# Shaping a minibinder against an AIG2-like protein

The target is a gamma-glutamylcyclotransferase AIG2-like domain-containing protein from Leptolyngbyaceae, possibly a single domain of it: MNPFDINIFVYGTLKPGYAAYDRLCAGQTIAEIPAIMPGYLYHLPLGYPAIALEACLETQLDRSPLNQSQPKTTVPKSCVQGYCLTFRDPRILDKLDEYEKHDWEDLLQVCPDHPQGNDYSRVQEKIYTPSGQLFGPAWVYAMTLEQIDRLQGRLIHSGTW

The starting design is a helical minibinder of 63 residues: NLSEELLEEFERLAEENKDLFESVESEEDIRELQEEFEEYLGKDKLKIRMFRKFVRRIRKRRQ

Predicted complex (target, then binder):
Amino acid sequence: MNPFDINIFVYGTLKPGYAAYDRLCAGQTIAEIPAIMPGYLYHLPLGYPAIALEACLETQLDRSPLNQSQPKTTVPKSCVQGYCLTFRDPRILDKLDEYEKHDWEDLLQVCPDHPQGNDYSRVQEKIYTPSGQLFGPAWVYAMTLEQIDRLQGRLIHSGTW
Amino acid sequence: NLSEELLEEFERLAEENKDLFESVESEEDIRELQEEFEEYLGKDKLKIRMFRKFVRRIRKRRQ
């Protein structure tokens, strides 16, 4: 693997076979391989998904007064299934950052009380092959559980959107 | 242009399904209509957003 390659884990509308992949990614990837990562996958009423990172769920559960006296192993494990898209040109990140912005006119009709700002954050996370081998770091577009809750996200137990 | 072509597609879809589109009153109704046309919308974020805006425009025209 070239250390200058850009890995992006996609789990929703940017997966191969979807229109946004065709518009924004096709012809620019040098690899497209199945991958998994730790996290919790939600479907949003807006019509697309969001991943909540495992760390966000652990932090939320650890704020309980009772958690200080309890084992930390009560959080259910979950994996999200998707693809690692590999790119040579770093300008893909600017392109996808723009694509991932909310349409605020539309969002405020769905959720009038939603705070202004970008709901997805682009973060680096460890991703794995489907067999569970560490593949490497990849960029992921994720939300906090608080953001997902405000958007009325519904958990996808299968981990596949 | 792509936006214009898509809006023409939406108008045709609405005419072909007039009862469904004209029955929409709430955001929940829009969500249900969006789910009804999930295959057509193809899990395309931009198309879904434009679809919701189009349905709101139809609702407004009735009033």

The target site includes acidic side chains (Glu100, Asp103, Glu105, Asp106) with Gln109 nearby, a stretch from Pro45 to Tyr48, and a patch formed by Tyr18, Ala19, Arg23 and Trp161. All structures and outcomes here are computed predictions, and none comes from a laboratory measurement. Each round mutates the best design so far and is compared with it.

## Round 1

What happens when Lys45Asp and Arg52Gly are made in the binder's fourth helix?

Result: Predicted binding is greatly reduced, and the variant has no reliable pose. Binder Lys45 normally rests against target Tyr48 and Tyr99 and forms a salt bridge with Glu100. Binder Arg52 pairs with target Asp106 and hydrogen-bonds to the backbone of target Leu46. Aspartate could repel Glu100, while glycine removes a side chain and may loosen the helix, so either could be responsible.

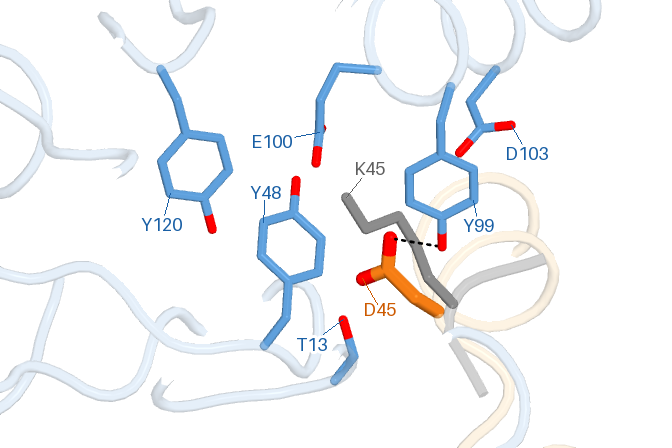
Lys45Asp near target Tyr48, Tyr99 and Glu100, with the old side chain gray, the new one orange and target residues blue. Here and below, any dashes link polar atoms that lie close in one sampled model; the text goes by what most predictions agree on, which may be fewer bonds.

## Round 2

How does the design respond to Arg31Lys in the third helix and Arg56Lys in the fourth?

Result: The modelled interaction gets much weaker, with no dependable placement. In the starting design, binder Arg31 touches target Pro45, and binder Arg56 forms a salt bridge with target Asp106 while lying against Gln109. Both mutations keep the positive charge, which suggests that shape or reach matters at one position or both.

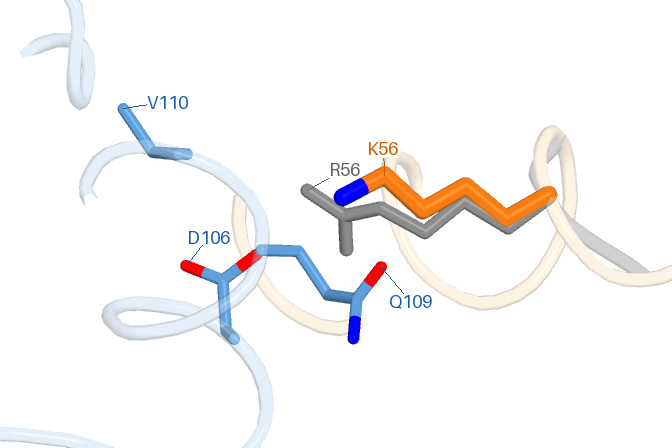
Arg56Lys overlaid on the earlier design's pose, near target Asp106, Gln109 and Val110.

## Round 3

What does Arg56Lys do alone?

Result: It is expected to reduce affinity sharply, again leaving the pose uncertain. This mutation is therefore enough to cause a large loss without Arg31Lys. Arginine's longer side chain and flat guanidinium group may engage target Asp106 and Gln109 together in a way that lysine's amine cannot.

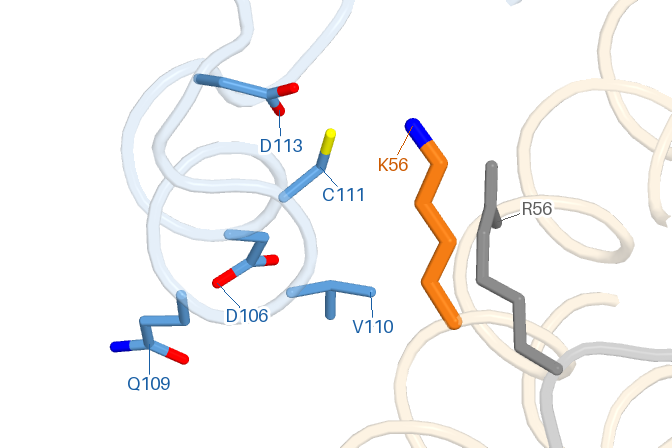
Arg56Lys beside target Asp106, Gln109 and Val110.

## Round 4

What follows from Arg49Glu and Arg56Ser, both in the fourth helix?

Result: Predicted binding falls steeply, and no convincing complex forms. Binder Arg49 ordinarily hydrogen-bonds to target Tyr48 and the Lys101 backbone and touches Asp103. Glutamate would bring negative charge to that acidic area, and serine at 56 cannot form a salt bridge with target Asp106. Since position 56 is already sensitive, this says little about position 49.

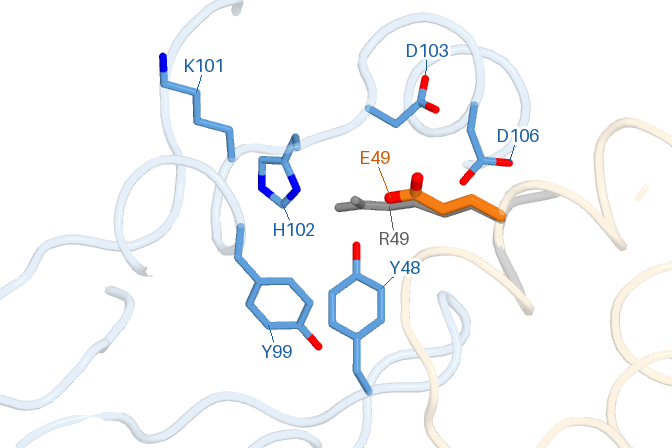
Arg49Glu superimposed on the earlier pose, near target Tyr48, Lys101 and Asp103.

## Round 5

How do the aromatic substitutions Glu27Trp and Lys45Phe fare?

Result: The pair is expected to lower affinity greatly, and the binder's position becomes uncertain. Binder Glu27, in the third helix, had touched target Gln109, where tryptophan may be too bulky. Phenylalanine at 45 might suit the neighboring target tyrosines, but it cannot replace lysine's salt bridge with Glu100.

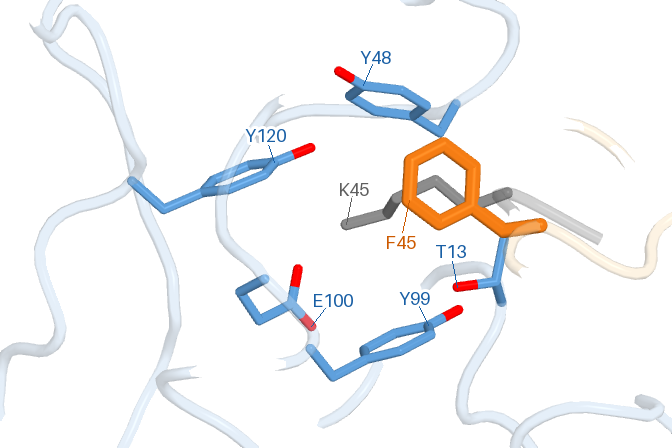
Lys45Phe among target Tyr48, Tyr99 and Glu100.

## Round 6

What is the effect of Gln34Val and Tyr40Glu in the third helix?

Result: The modelled interaction weakens greatly, without a trustworthy pose. Binder Gln34 only grazes target Pro45, Leu46 and Gly47, and binder Tyr40 has no lasting target contact, so the contacts do not explain the loss. Valine's poor fit in helices, or the removal of an aromatic ring, might disturb the binder's own fold.

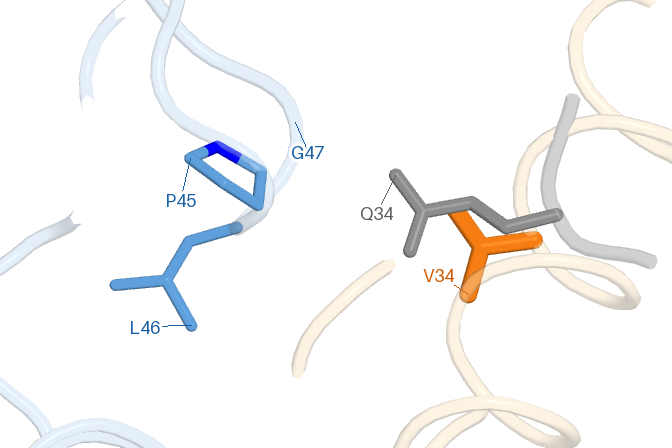
Gln34Val next to target Pro45, Leu46 and Gly47.

## Round 7

What happens with Leu6Ala in the first helix and Arg49Thr in the fourth?

Result: Predicted binding is improved, and both mutations are carried forward. Binder Thr49 gives up arginine's hydrogen bonds but sits against target Asp103 and Asp106. Binder Gln34 gains a hydrogen bond to the backbone of target Pro45, and binder Lys45 trades its Glu100 salt bridge for a hydrogen bond to the target's Lys101 backbone. A smaller residue at 49 may let the helix settle differently. Position 6 has no persistent target contact before or after, though an indirect contribution remains possible.

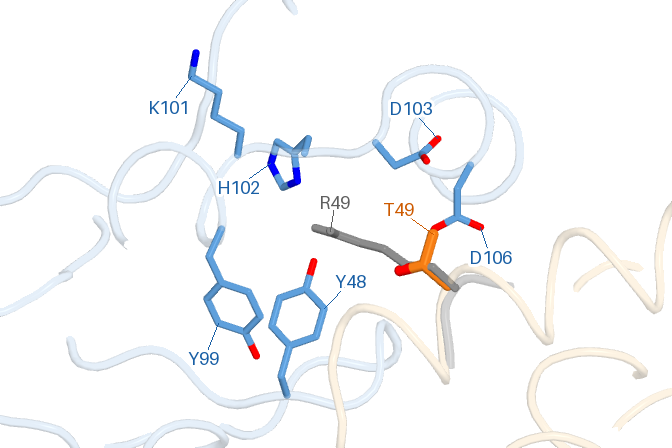
Arg49Thr near target Tyr48, Lys101, Asp103 and Asp106.

## Round 8

How does the design take Lys43Arg, in the loop before the fourth helix, together with Arg61Glu near its end?

Result: Expected affinity drops sharply, and no reliable pose emerges. Binder Lys43 had lain against target Tyr18 and Trp161, where arginine's broader tip may fit poorly. Binder Arg61 has no regular target contact, but reversing its charge makes the binder less positive toward an acidic site. Their effects cannot be separated.

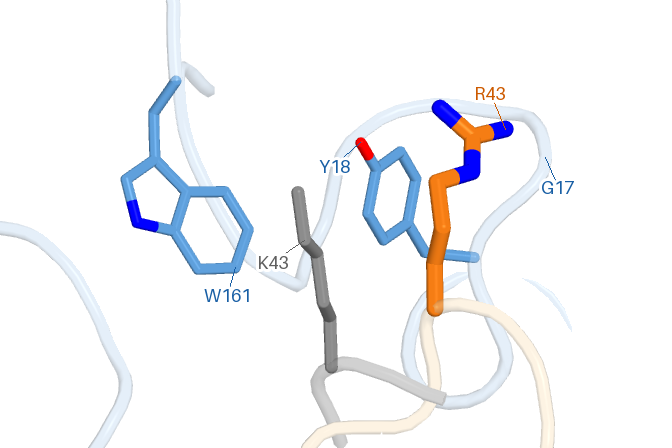
Lys43Arg placed on the earlier pose, beside target Tyr18 and Trp161.

## Round 9

What does Lys45Val do on its own?

Result: Predicted binding is much reduced, with no well-defined placement. In the best design so far, binder Lys45 lies along target Tyr48 and Tyr99 and hydrogen-bonds to the Lys101 backbone. Valine is short, branched and nonpolar. The position seems to need a long chain with a positive tip, which aspartate and phenylalanine also lack.

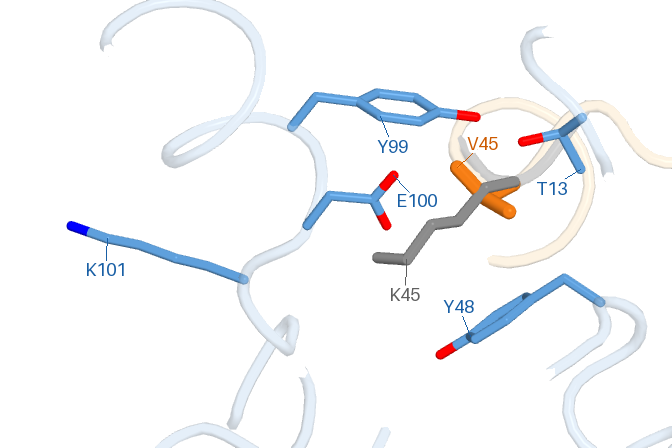
Lys45Val overlaid on the earlier pose, near target Tyr48, Tyr99 and Lys101.

## Round 10

What comes of Arg31Leu in the third helix and Ile48Phe in the fourth?

Result: The modelled interaction gets stronger, and both mutations are kept. Binder Leu31 still touches target Pro45, and binder Phe48 covers target Gly47 as isoleucine did. Leucine plausibly suits proline's nonpolar ring, and a flat aromatic group can approach glycine closely, though neither mutation is tested alone. Binder Gln34 gains a hydrogen bond to the backbone of target Leu46. Meanwhile, binder Arg52 stops packing against that leucine, and binder Lys53 loses its salt bridge with target Glu105.

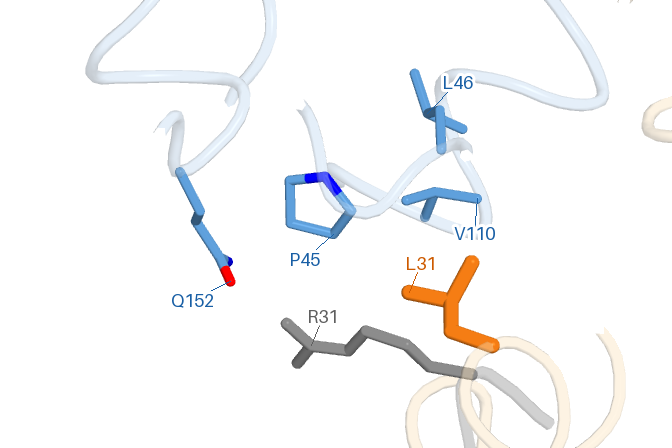
Arg31Leu beside target Pro45, Leu46 and Val110.

## Round 11

How do Lys43Leu and Arg52Lys affect the design?

Result: They are expected to reduce affinity greatly, and the complex is poorly defined. Leucine lacks the reach and charge that binder Lys43 offers the rings of target Tyr18 and Trp161. Lysine at 52 stays positive but may not reproduce arginine's salt bridge with target Asp106. Either could account for the loss.

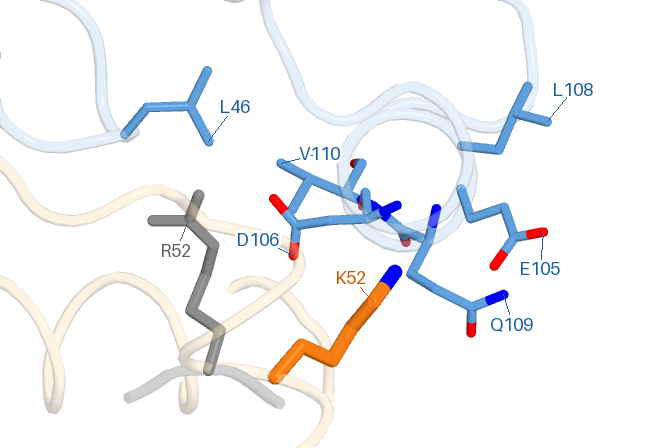
Arg52Lys superimposed on the earlier pose, near target Leu46, Asp106 and Gln109.

## Round 12

What happens with Leu46Glu and Arg56Phe in the fourth helix?

Result: Predicted binding declines steeply, leaving no dependable pose. Binder Leu46 only brushes target Arg23 and Tyr99, so glutamate's effect there is unclear. Phenylalanine at 56 cannot form the salt bridge with target Asp106, which may be explanation enough.

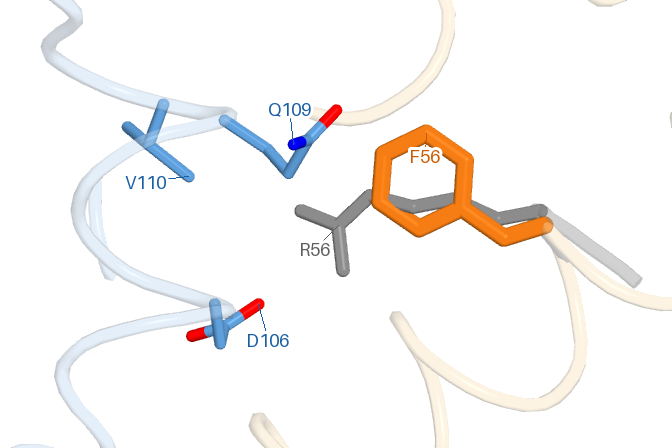
Arg56Phe placed on the earlier pose, near target Asp106, Gln109 and Val110.

## Round 13

What is the effect of Arg56Met alone?

Result: The modelled interaction becomes far weaker, and the binder is not reliably placed. Methionine is long and flexible and could in principle lie against target Gln109, but it offers no charge to Asp106. Since lysine also fares poorly alone, this position appears to need arginine's charge and geometry together.

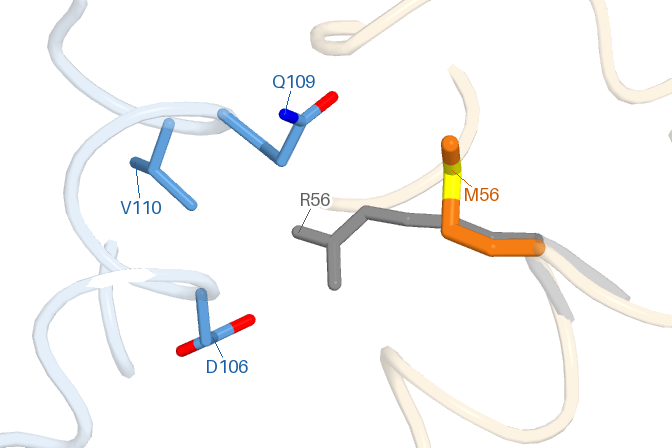
Arg56Met overlaid on the earlier pose, beside target Asp106 and Gln109.

## Round 14

How does the design respond to Asp44Tyr in the loop and Leu46Ile just beyond it?

Result: Expected affinity is greatly reduced, with no convincing pose. Binder Asp44 had formed a salt bridge with target Arg23, which neutral tyrosine cannot keep. Isoleucine alters a residue that scarcely meets the target, although its branching might disturb the helix. The lost charge pair is a plausible but untested cause.

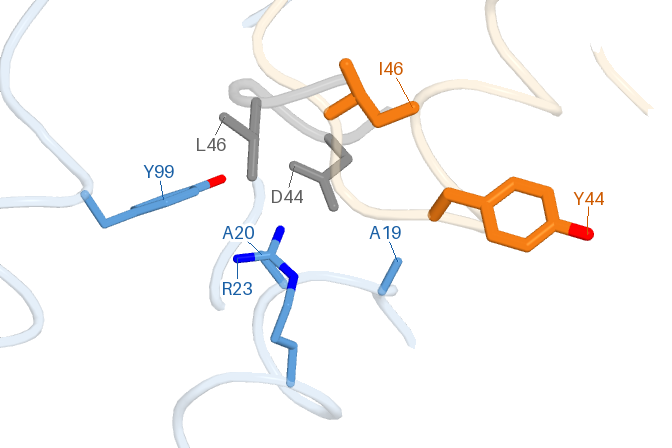
Asp44Tyr and Leu46Ile laid over the earlier pose, near target Ala19, Arg23 and Tyr99.

## Round 15

What follows from Gln34Glu and Leu46Val?

Result: Predicted binding is sharply reduced. Binder Glu34 loses glutamine's hydrogen bond to the backbone of target Leu46 and only skims that residue and Pro45. A carboxylate cannot donate a hydrogen bond as an amide can, which may be the reason. Binder Val46 now rests against target Tyr99, but the pair still fares worse.

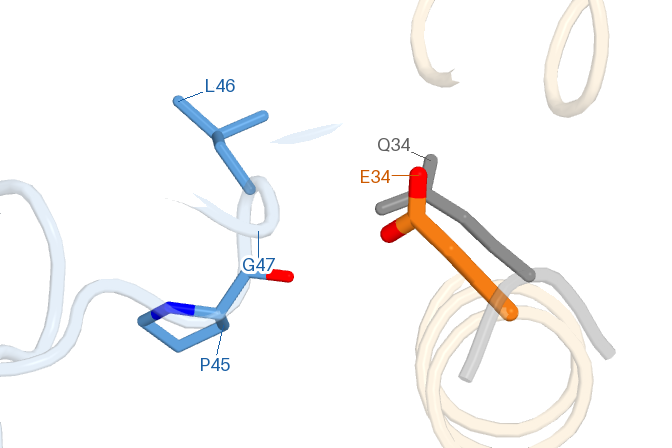
Gln34Glu next to target Pro45, Leu46 and Gly47.

## Round 16

What do Leu31Trp and Leu46Gln do together?

Result: The modelled interaction gets much weaker. Binder Trp31 reaches beyond target Pro45 to Val110 and Gln152, and binder Gln46 hydrogen-bonds to target Arg23. Binder Arg52 and Lys53 also regain their contacts with target Leu46 and Glu105, respectively. However, binder Leu2 loses its contact with target Arg23, and binder Gln34 loses its hydrogen bond to the target backbone. The new contacts may come at the cost of a better overall fit.

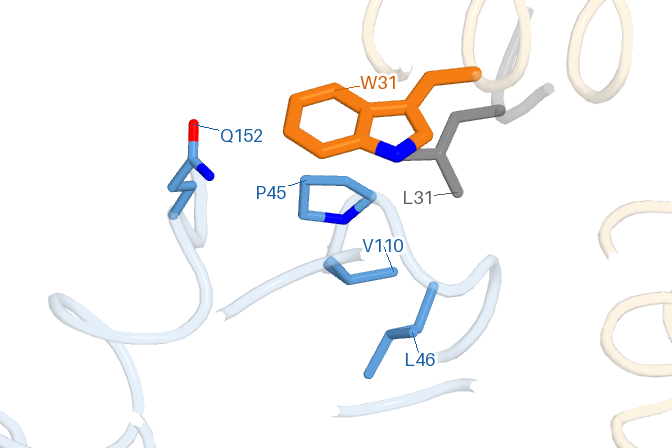
Leu31Trp near target Pro45, Val110 and Gln152.

## Round 17

What happens with Leu2Phe at the start of the first helix?

Result: This mutation is expected to enhance affinity, and it is carried forward. Binder Phe2 lies against target Arg23, just as leucine did. With the partner unchanged, the gain may reflect a better match, since an aromatic ring offers arginine a broad surface and a possible cation–π interaction.

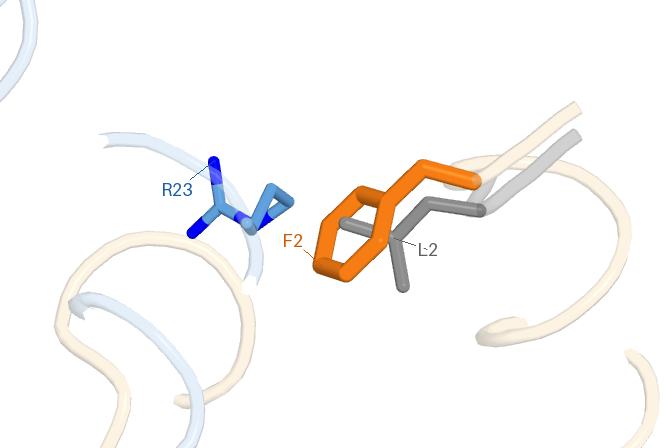
Leu2Phe beside target Arg23.

## Round 18

How do Lys43Glu and Phe48Trp fare?

Result: Predicted binding is greatly reduced. Binder Glu43 leaves target Tyr18 and Trp161, instead touching Ala19 and hydrogen-bonding backbone to backbone with Ala19 and Ala20. Binder Trp48 extends from target Gly47 to Tyr48, and binder Asp44 and Leu46 pick up contacts with target Ala20 and Tyr99, respectively. Binder Leu31 loses target Pro45, while binder Gln34 moves its hydrogen bond from target Leu46 to Pro45. These shifts suggest a less favorable seating, which either mutation could cause.

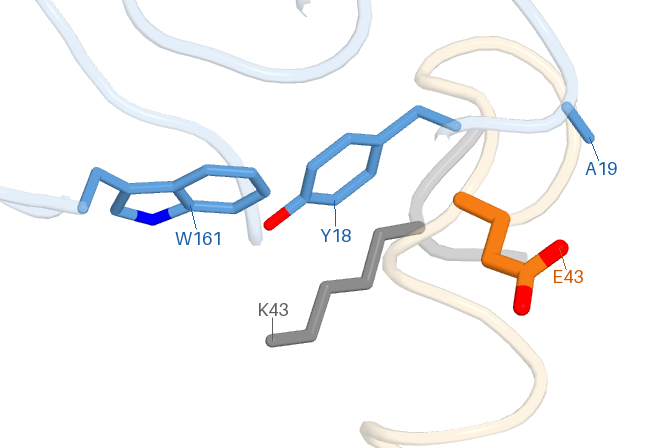
Lys43Glu near target Tyr18, Ala19 and Trp161.

## Round 19

What is the effect of Gln34Val together with Arg62Leu near the binder's end?

Result: The pair is expected to reduce affinity substantially. Binder Val34 loses the hydrogen bond to the backbone of target Leu46 and keeps no lasting contact, although binder Arg52 again touches that leucine. Position 62 stays clear of the target before and after. Losing glutamine's amide is a likely cause, but the lower positive charge could also matter.

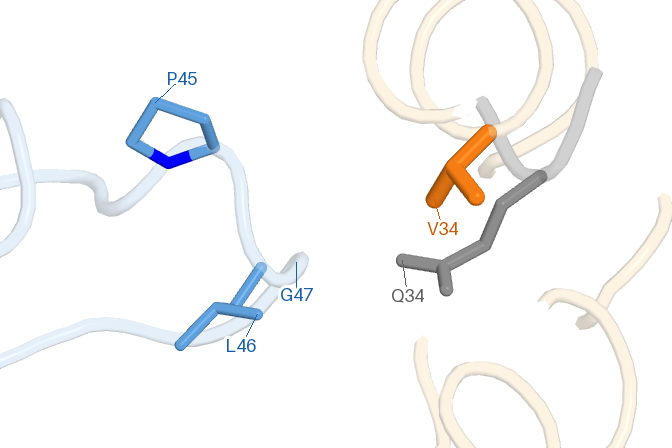
Gln34Val beside target Pro45, Leu46 and Gly47.

## What does this target want from a binder?

The best design overall comes from round 17 and carries Leu2Phe, Leu6Ala, Arg31Leu, Ile48Phe and Arg49Thr. Its predicted binding is greatly improved over the start, and its modelled interface is well defined.

Its sequence is: NFSEEALEEFERLAEENKDLFESVESEEDILELQEEFEEYLGKDKLKFTMFRKFVRRIRKRRQ

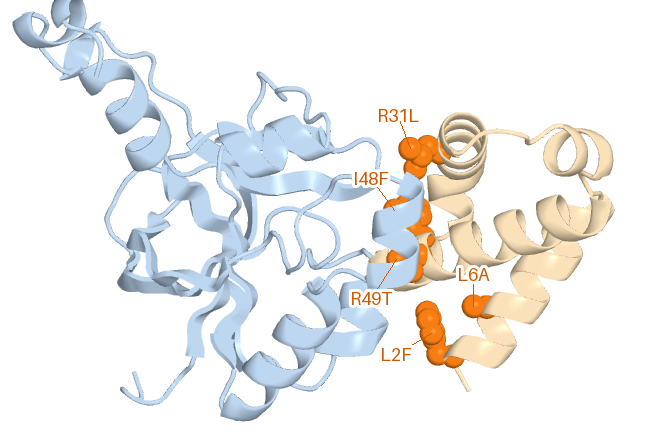
The final complex, with the target pale blue, the binder pale orange and side chains that differ from the start shown as orange spheres.

The predictions favor positive side chains along the binder's fourth helix, facing the target's acidic residues. Single mutations make the clearest case for binder Arg56, at target Asp106 and Gln109, and for binder Lys45, which lies along target Tyr48 and Tyr99 and again pairs with Glu100 in the final model. Binder Arg52 and Lys53 add salt bridges to target Asp106 and Asp103, respectively, while a small threonine is accommodated at 49.

Around these, the predictions favor binder Phe2 against target Arg23. With less certainty, because the mutations come in pairs, they favor binder Leu31 on target Pro45 and Leu46, binder Phe48 over target Gly47, and binder Gln34 hydrogen-bonding to the target backbone. The same caution applies to keeping binder Lys43 against target Tyr18 and Trp161, and binder Asp44 opposite target Arg23.

The predictions argue against replacing binder Arg56, even with lysine, or giving up the long, charged side chain at 45. They also give no support to tryptophan at binder positions 31 or 48, where it touches more of the target but appears only in variants with much weaker modelled binding.